User: The target is the transcriptional repressor NrdR from Chromobacterium violaceum.

Target sequence: MKCAFCGNPDTQVIDSRVSEDGSSIRRRRRCPACDKRFTTFETADVRMPQVVKTAGHRSEFDIEKVRTSFLRALHKRPVSTTLVDEAIDRICHKLLQLGEREVSSRQIGEMVMNELARLDKVAYVRFASVYRSFQDISEFTDAIKEIQKSSH

Starting nanobody: QVQLQESGGGLVQPGGSLRLSCAASGFNFSRNDMSWVRQAPGEGREWVSDIDAFFEWPFYADSVKGRFTIARDNVKNTLYLLMDSLKSDDTAVYYCARETYSSRGGSPVREIHWGQGTQVTVSS

In silico complex, binder last:
Amino acid sequence: MKCAFCGNPDTQVIDSRVSEDGSSIRRRRRCPACDKRFTTFETADVRMPQVVKTAGHRSEFDIEKVRTSFLRALHKRPVSTTLVDEAIDRICHKLLQLGEREVSSRQIGEMVMNELARLDKVAYVRFASVYRSFQDISEFTDAIKEIQKSSH
Amino acid sequence: QVQLQESGGGLVQPGGSLRLSCAASGFNFSRNDMSWVRQAPGEGREWVSDIDAFFEWPFYADSVKGRFTIARDNVKNTLYLLMDSLKSDDTAVYYCARETYSSRGGSPVREIHWGQGTQVTVSS
Repeated sequence: MKCAFCGNPDTQVIDSRVSEDGSSIRRRRRCPACDKRFTTFETADVRMPQVVKTAGHRSEFDIEKVRTSFLRALHKRPVSTTLVDEAIDRICHKLLQLGEREVSSRQIGEMVMNELARLDKVAYVRFASVYRSFQDISEFTDAIKEIQKSSH
Repeated sequence: QVQLQESGGGLVQPGGSLRLSCAASGFNFSRNDMSWVRQAPGEGREWVSDIDAFFEWPFYADSVKGRFTIARDNVKNTLYLLMDSLKSDDTAVYYCARETYSSRGGSPVREIHWGQGTQVTVSS
């Protein structure tokens, strides 16, 4: 790592400590060229993938659009906001684990459907009937079969 | 029959703001991706913005990003374009567009339905 004082490219780590929550590393560095010391912090650079419609058309991932879809499907259902928050956290974690820079709206929709199937079968049916209806007739038929199979 | 009726255009000074509306009928609005497209005098049509049907993901051309906001109201079947920090280069007829896919000839074909347009003029 470059020295903050003289620009020497090869500074030495003389101490490393992980934060109490484990999310960052504090490093103490010494420059062998100018003998100065400085502190650096290492944290994960974690970014959600961009949402794509077609090549070149991208939107920033907005967690609140995902939350709104859950709330719409779960309207007047006996599912706590804690369970919804946990489901959203699992979706975000899966998106990060994929390691891709881009994700389609269809992939996000499938992740929401999978979580709703675990949370509430009625909400799953509401979501699937609306979300899949703008695909095509074969996809609509497949969605009905999945709902029937999951409900039994 | 698909109908798209744009409104809210007008004359505005540079740096000004406008809100365009598009009333939609004759199709299931909430299940269709919607777009704004513009055409300046003597030029071809230029894509401005899209909005996804289900999650409402917004997409913008680089020329308008940060200045324009696309929105939809699925209860009122209305598409909006909120235009801020308007420039003379934004002078155009703005069209509301519906994008669909059909299976004409056994292969998916992209079809675009247009409104009549609303004039936006940015002039000092």

Advisor: All structures and outcomes here are computed predictions, not laboratory measurements.

User: Numbering each chain sequentially, what happens on swapping binder aspartate 33 to asparagine and glutamate 56 to serine?

Advisor: Asp33, in CDR1, forms a salt bridge with target Lys53, and Glu56, in CDR2, has a backbone hydrogen bond to target Lys65. Computed binding goes down sharply, and no reliable pose emerges. Losing the charge opposite Lys53 is a plausible cause, though the swaps come together.

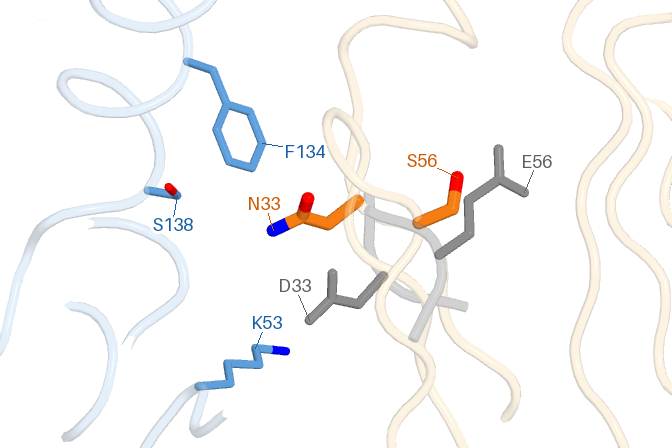
Aspartate 33 to asparagine and glutamate 56 to serine, with old side chains gray, new ones orange, and target Lys53, Phe134 and Ser138 blue. The close-ups each come from a single predicted structure, whose polar contacts are dashed; the text follows the consensus of the predictions, so the two can differ.

User: What about phenylalanine 55 to tyrosine with glutamate 56 to aspartate?

Advisor: Phe55, next to Glu56 in CDR2, rests against target Ser69, Ile108, Gly109 and Val112. The calculation strongly disfavors the pair and cannot place the binder with confidence. Tyrosine's hydroxyl may fit poorly in this largely nonpolar patch.

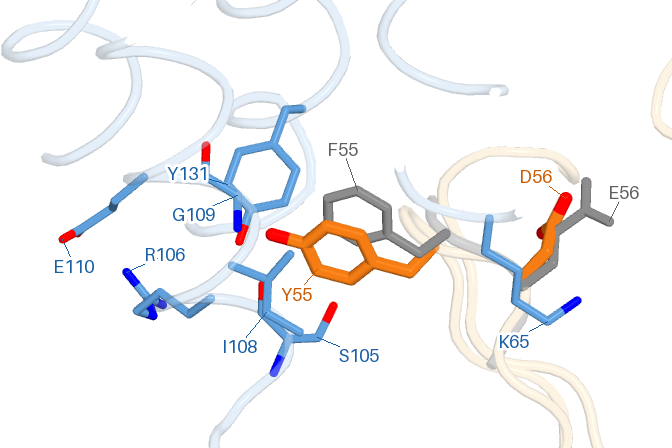
Phenylalanine 55 to tyrosine and glutamate 56 to aspartate, overlaid on the earlier pose with target Lys65, Ile108 and Gly109.

User: And arginine 31 to asparagine with valine 109 to isoleucine?

Advisor: Arg31, in CDR1, hydrogen-bonds to target Ser133, while Val109, in CDR3, has no lasting contact. Computed binding is essentially unchanged, so the starting design remains the current lead. Asn31 only grazes target Val130, suggesting that the lost bond matters little.

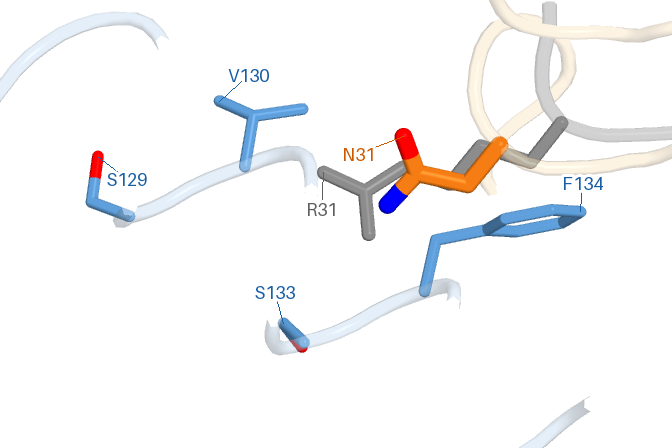
Arginine 31 to asparagine, with target Ser129, Val130 and Ser133.

User: How about phenylalanine 55 to methionine and proline 58 to threonine?

Advisor: Phe55 occupies the patch around target Val112, and Pro58 has a backbone hydrogen bond to target Ser59. This step is predicted to stabilize the complex and becomes the current lead. In a shifted pose, Met55 meets target Val66, Ser69, Gly109 and Val112, while Thr58 keeps the backbone bond and adds a hydrogen bond to target Lys65, which binder Glu56 releases. Binder Asp52 now bonds to target Ser105, and binder Trp57 switches its bond from there to target Ser59. A flexible nonpolar chain and a new hydroxyl could both help.

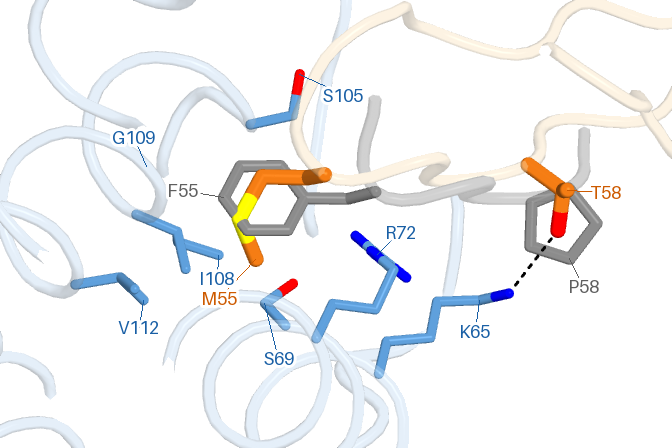
Phenylalanine 55 to methionine and proline 58 to threonine, with target Lys65, Ser69 and Val112.

User: What comes of aspartate 50 to glutamine, aspartate 52 to histidine and serine 103 to methionine?

Advisor: In CDR2, Asp50 makes a salt bridge to target Lys53 and a hydrogen bond to target His57, and Asp52 bonds to target Ser105. Ser103, in CDR3, brushes target Glu139. The set is predicted to destabilize the complex greatly, leaving the pose uncertain. Bulkier replacements for the aspartates may disrupt their polar contacts.

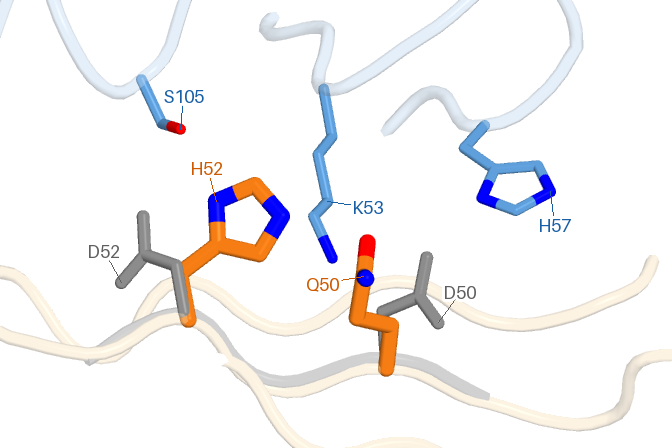
Aspartate 50 to glutamine and aspartate 52 to histidine, overlaid on the earlier pose with target Lys53, His57 and Ser105.

User: And asparagine 32 to serine, phenylalanine 54 to leucine, glutamate 56 to glutamine and glutamate 99 to glutamine?

Advisor: Phe54 lies against target Gly109, Phe127 and Tyr131, with a backbone bond to target Arg72, which Glu56 also touches. Asn32 and Glu99 lack steady partners. Computed binding goes up, and all four swaps enter the current lead. Leu54 contacts target Phe127, Val130 and Tyr131, Gln56 makes a backbone bond to target Lys65, and the other two remain unengaged. Binder Met55 trades target Gly109 for Phe127, while binder Asp52 and Trp57 lose their hydrogen bonds. Leucine may fit the aromatic patch more comfortably, but its effect is not isolated.

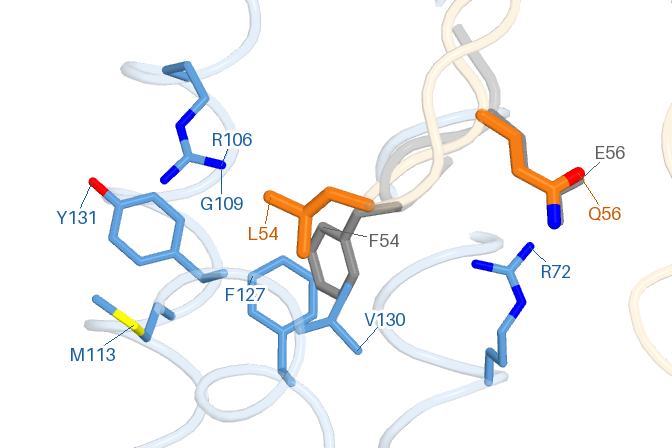
Phenylalanine 54 to leucine and glutamate 56 to glutamine, with target Arg72, Phe127, Val130 and Tyr131.

User: What about serine 32 to asparagine, alanine 53 to glycine, arginine 104 to lysine and glutamate 111 to aspartate?

Advisor: Only Ala53 has a steady partner, target Phe134. The step is heavily disfavored by the calculation. Gly53 barely reaches target Val130, and the others still find no partner. Glycine removes a packing methyl group and may loosen CDR2, although the other swaps could contribute.

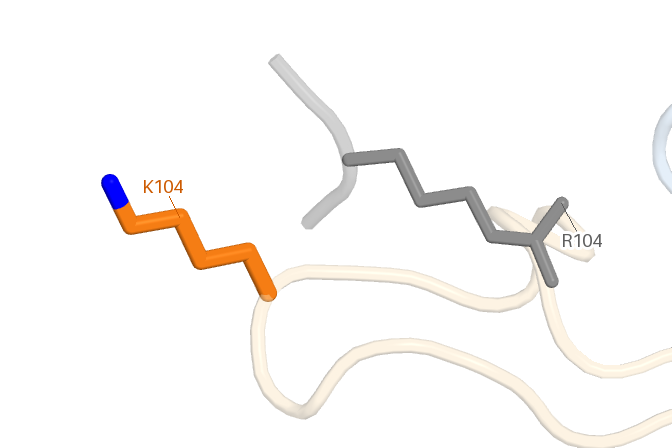
Arginine 104 to lysine, with the old binder overlaid on the new pose and no target residue close enough to draw.

User: How do methionine 55 to tyrosine, arginine 98 to tyrosine, threonine 100 to arginine and serine 103 to isoleucine fare?

Advisor: Met55 nestles among target Val66, Ser69, Ile108, Val112 and Phe127, while the three CDR3 residues hold no contact. Computed binding goes far down, with no dependable pose. Tyrosine at 55 is again a suspect, perhaps too rigid and polar here.

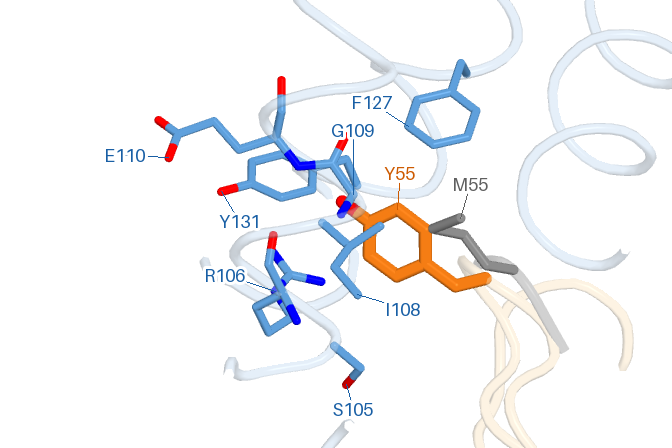
Methionine 55 to tyrosine, overlaid on the earlier pose with target Ile108, Gly109 and Phe127.

User: And threonine 100 to valine with arginine 110 to histidine?

Advisor: Neither CDR3 residue consistently touches the target. The pair is predicted to destabilize the complex severely, and the binder's placement becomes unclear. The contacts do not explain this.

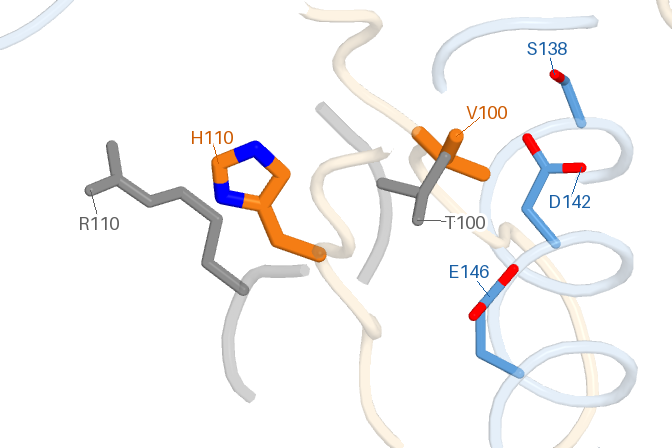
Threonine 100 to valine and arginine 110 to histidine, overlaid on the earlier pose with target Ser138, Asp142 and Glu146.

User: What if proline 108 to alanine accompanies arginine 110 to histidine?

Advisor: Pro108, like Arg110, has no regular target contact. The calculation strongly disfavors this pair too, giving no trustworthy pose. The shared swap casts suspicion on His110, possibly through loop shape or charge, but it is not tested alone.

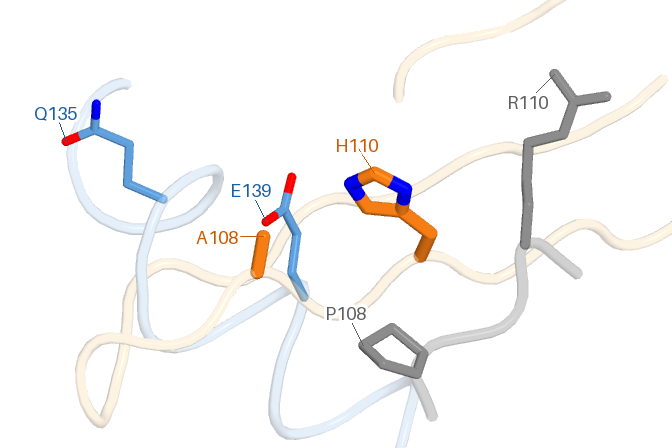
Proline 108 to alanine and arginine 110 to histidine, overlaid on the earlier pose with target Gln135 and Glu139.

User: What about threonine 100 to valine, serine 103 to glutamate and serine 107 to lysine?

Advisor: All three sit in CDR3 without steady target partners. The step is favored by the calculation and becomes the current lead. The new residues remain unengaged, but CDR2 adjusts: Asp52 regains its bond to target Ser105, Leu54 reaches target Gly109, and Met55 gains a backbone bond to target Arg72. Binder Asp50 loses its salt bridge and Gln56 its backbone bond. The benefit seems indirect, and Val100 is tolerated, at least in this company.

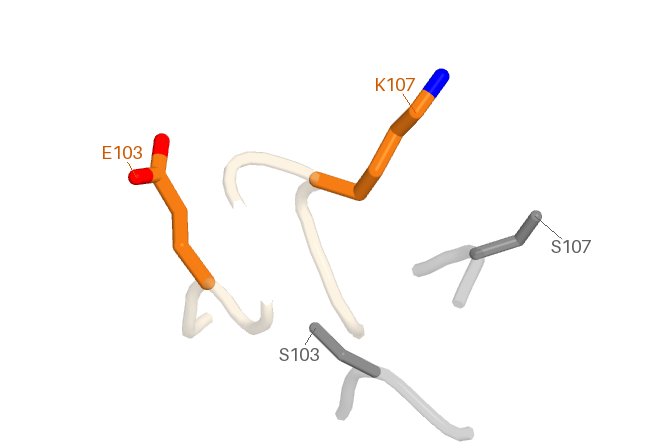
Serine 103 to glutamate and serine 107 to lysine, with the old binder overlaid on the new pose and no target residue close enough to draw.

User: And aspartate 50 to serine, glutamine 56 to methionine and tryptophan 57 to tyrosine?

Advisor: Asp50 contacts target Lys53 and His57, and Gln56 leans on target Arg72. Trp57 spans target Val51, Phe61, Asp62, Lys65, Val66, Ser105 and Ile108, and bonds to target Ser59. Computed binding goes down steeply, and the pose is unresolved. Tyrosine probably cannot fill the space of tryptophan's larger ring system, and Ser50 may be too short to reach its partners.

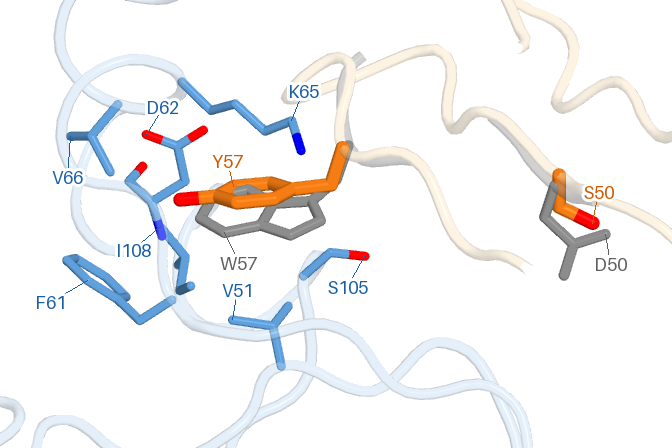
Tryptophan 57 to tyrosine and aspartate 50 to serine, overlaid on the earlier pose with target Val51, Phe61, Lys65 and Ile108.

User: How about arginine 31 to leucine with phenylalanine 59 to glutamine?

Advisor: Arg31 now hydrogen-bonds to target Ser129. Phe59 covers the target's strands at Val51, Val52, Lys53, His57, Arg58 and Ser59. A large destabilization of the complex is predicted, without a credible pose. Polar glutamine likely cannot replace that broad, flat ring.

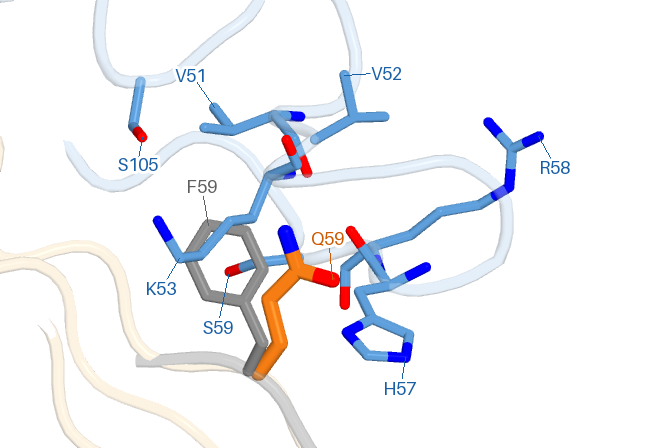
Phenylalanine 59 to glutamine, overlaid on the earlier pose with target Val51, Lys53 and His57.

User: What of methionine 55 to tyrosine, tryptophan 57 to aspartate, threonine 58 to tyrosine and phenylalanine 59 to tyrosine?

Advisor: Met55 lies on the target's helices, Phe59 on its strands and Trp57 across both, while Thr58 bonds to target Lys65. The combination is strongly disfavored, and its contacts cannot be assigned reliably. Putting a small charged residue in tryptophan's largely nonpolar site is one likely cost among several.

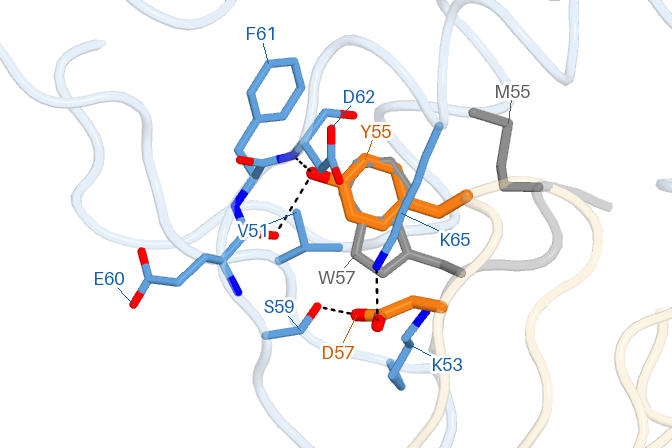
Methionine 55 to tyrosine and tryptophan 57 to aspartate, with target Val51, Phe61, Asp62 and Lys65.

User: And arginine 31 to lysine with phenylalanine 59 to leucine?

Advisor: Arg31 still meets target Ser129, and Phe59 the target's strands. Computed binding goes down by a wide margin, with no settled pose. Since an earlier swap at 31 is tolerated, Leu59 is the likelier cause, suggesting that nonpolar character alone is insufficient there.

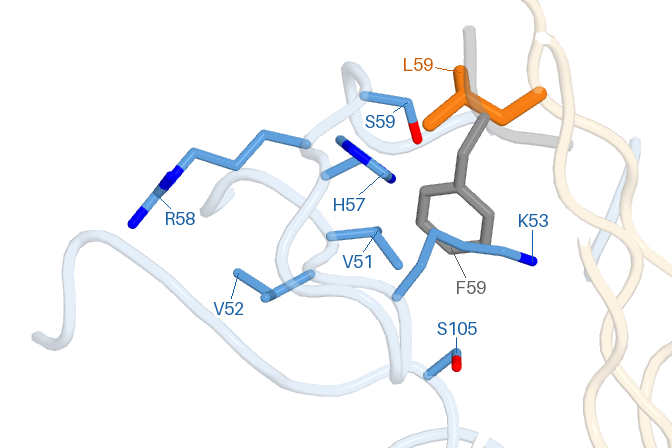
Phenylalanine 59 to leucine, with target Val51, Lys53 and His57.

User: Which design is best overall?

Advisor: The current lead, whose computed binding is far above the starting design's. It carries forward Ser32, Leu54, Met55, Gln56, Thr58, Gln99, Val100, Glu103 and Lys107.

Its sequence: QVQLQESGGGLVQPGGSLRLSCAASGFNFSRSDMSWVRQAPGEGREWVSDIDALMQWTFYADSVKGRFTIARDNVKNTLYLLMDSLKSDDTAVYYCARQVYSERGGKPVREIHWGQGTQVTVSS

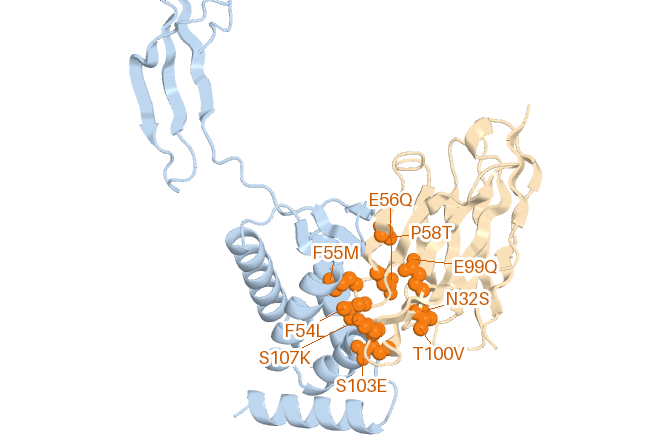
The whole final complex, with the target pale blue, the binder pale orange and side chains that differ from the start as orange spheres.

User: What does this target want from a binder?

Advisor: The predictions favor an interface carried by CDR2: leucine at 54 and flexible methionine at 55 against the target's helices, tryptophan at 57 between helices and strands, and phenylalanine at 59 across the strands. Around that core they favor short polar side chains, pairing binder Asp33 with target Lys53, Asp50 with target His57, Asp52 with target Ser105 and Thr58 with target Lys65.

They disfavor designs that put tyrosine at 55 or glycine at 53, shrink Trp57, remove the ring at 59 or replace those aspartates. CDR3 appears to matter even without steady contacts, and histidine at 110 looks best avoided. Because every step combines swaps, each single-position preference remains an inference.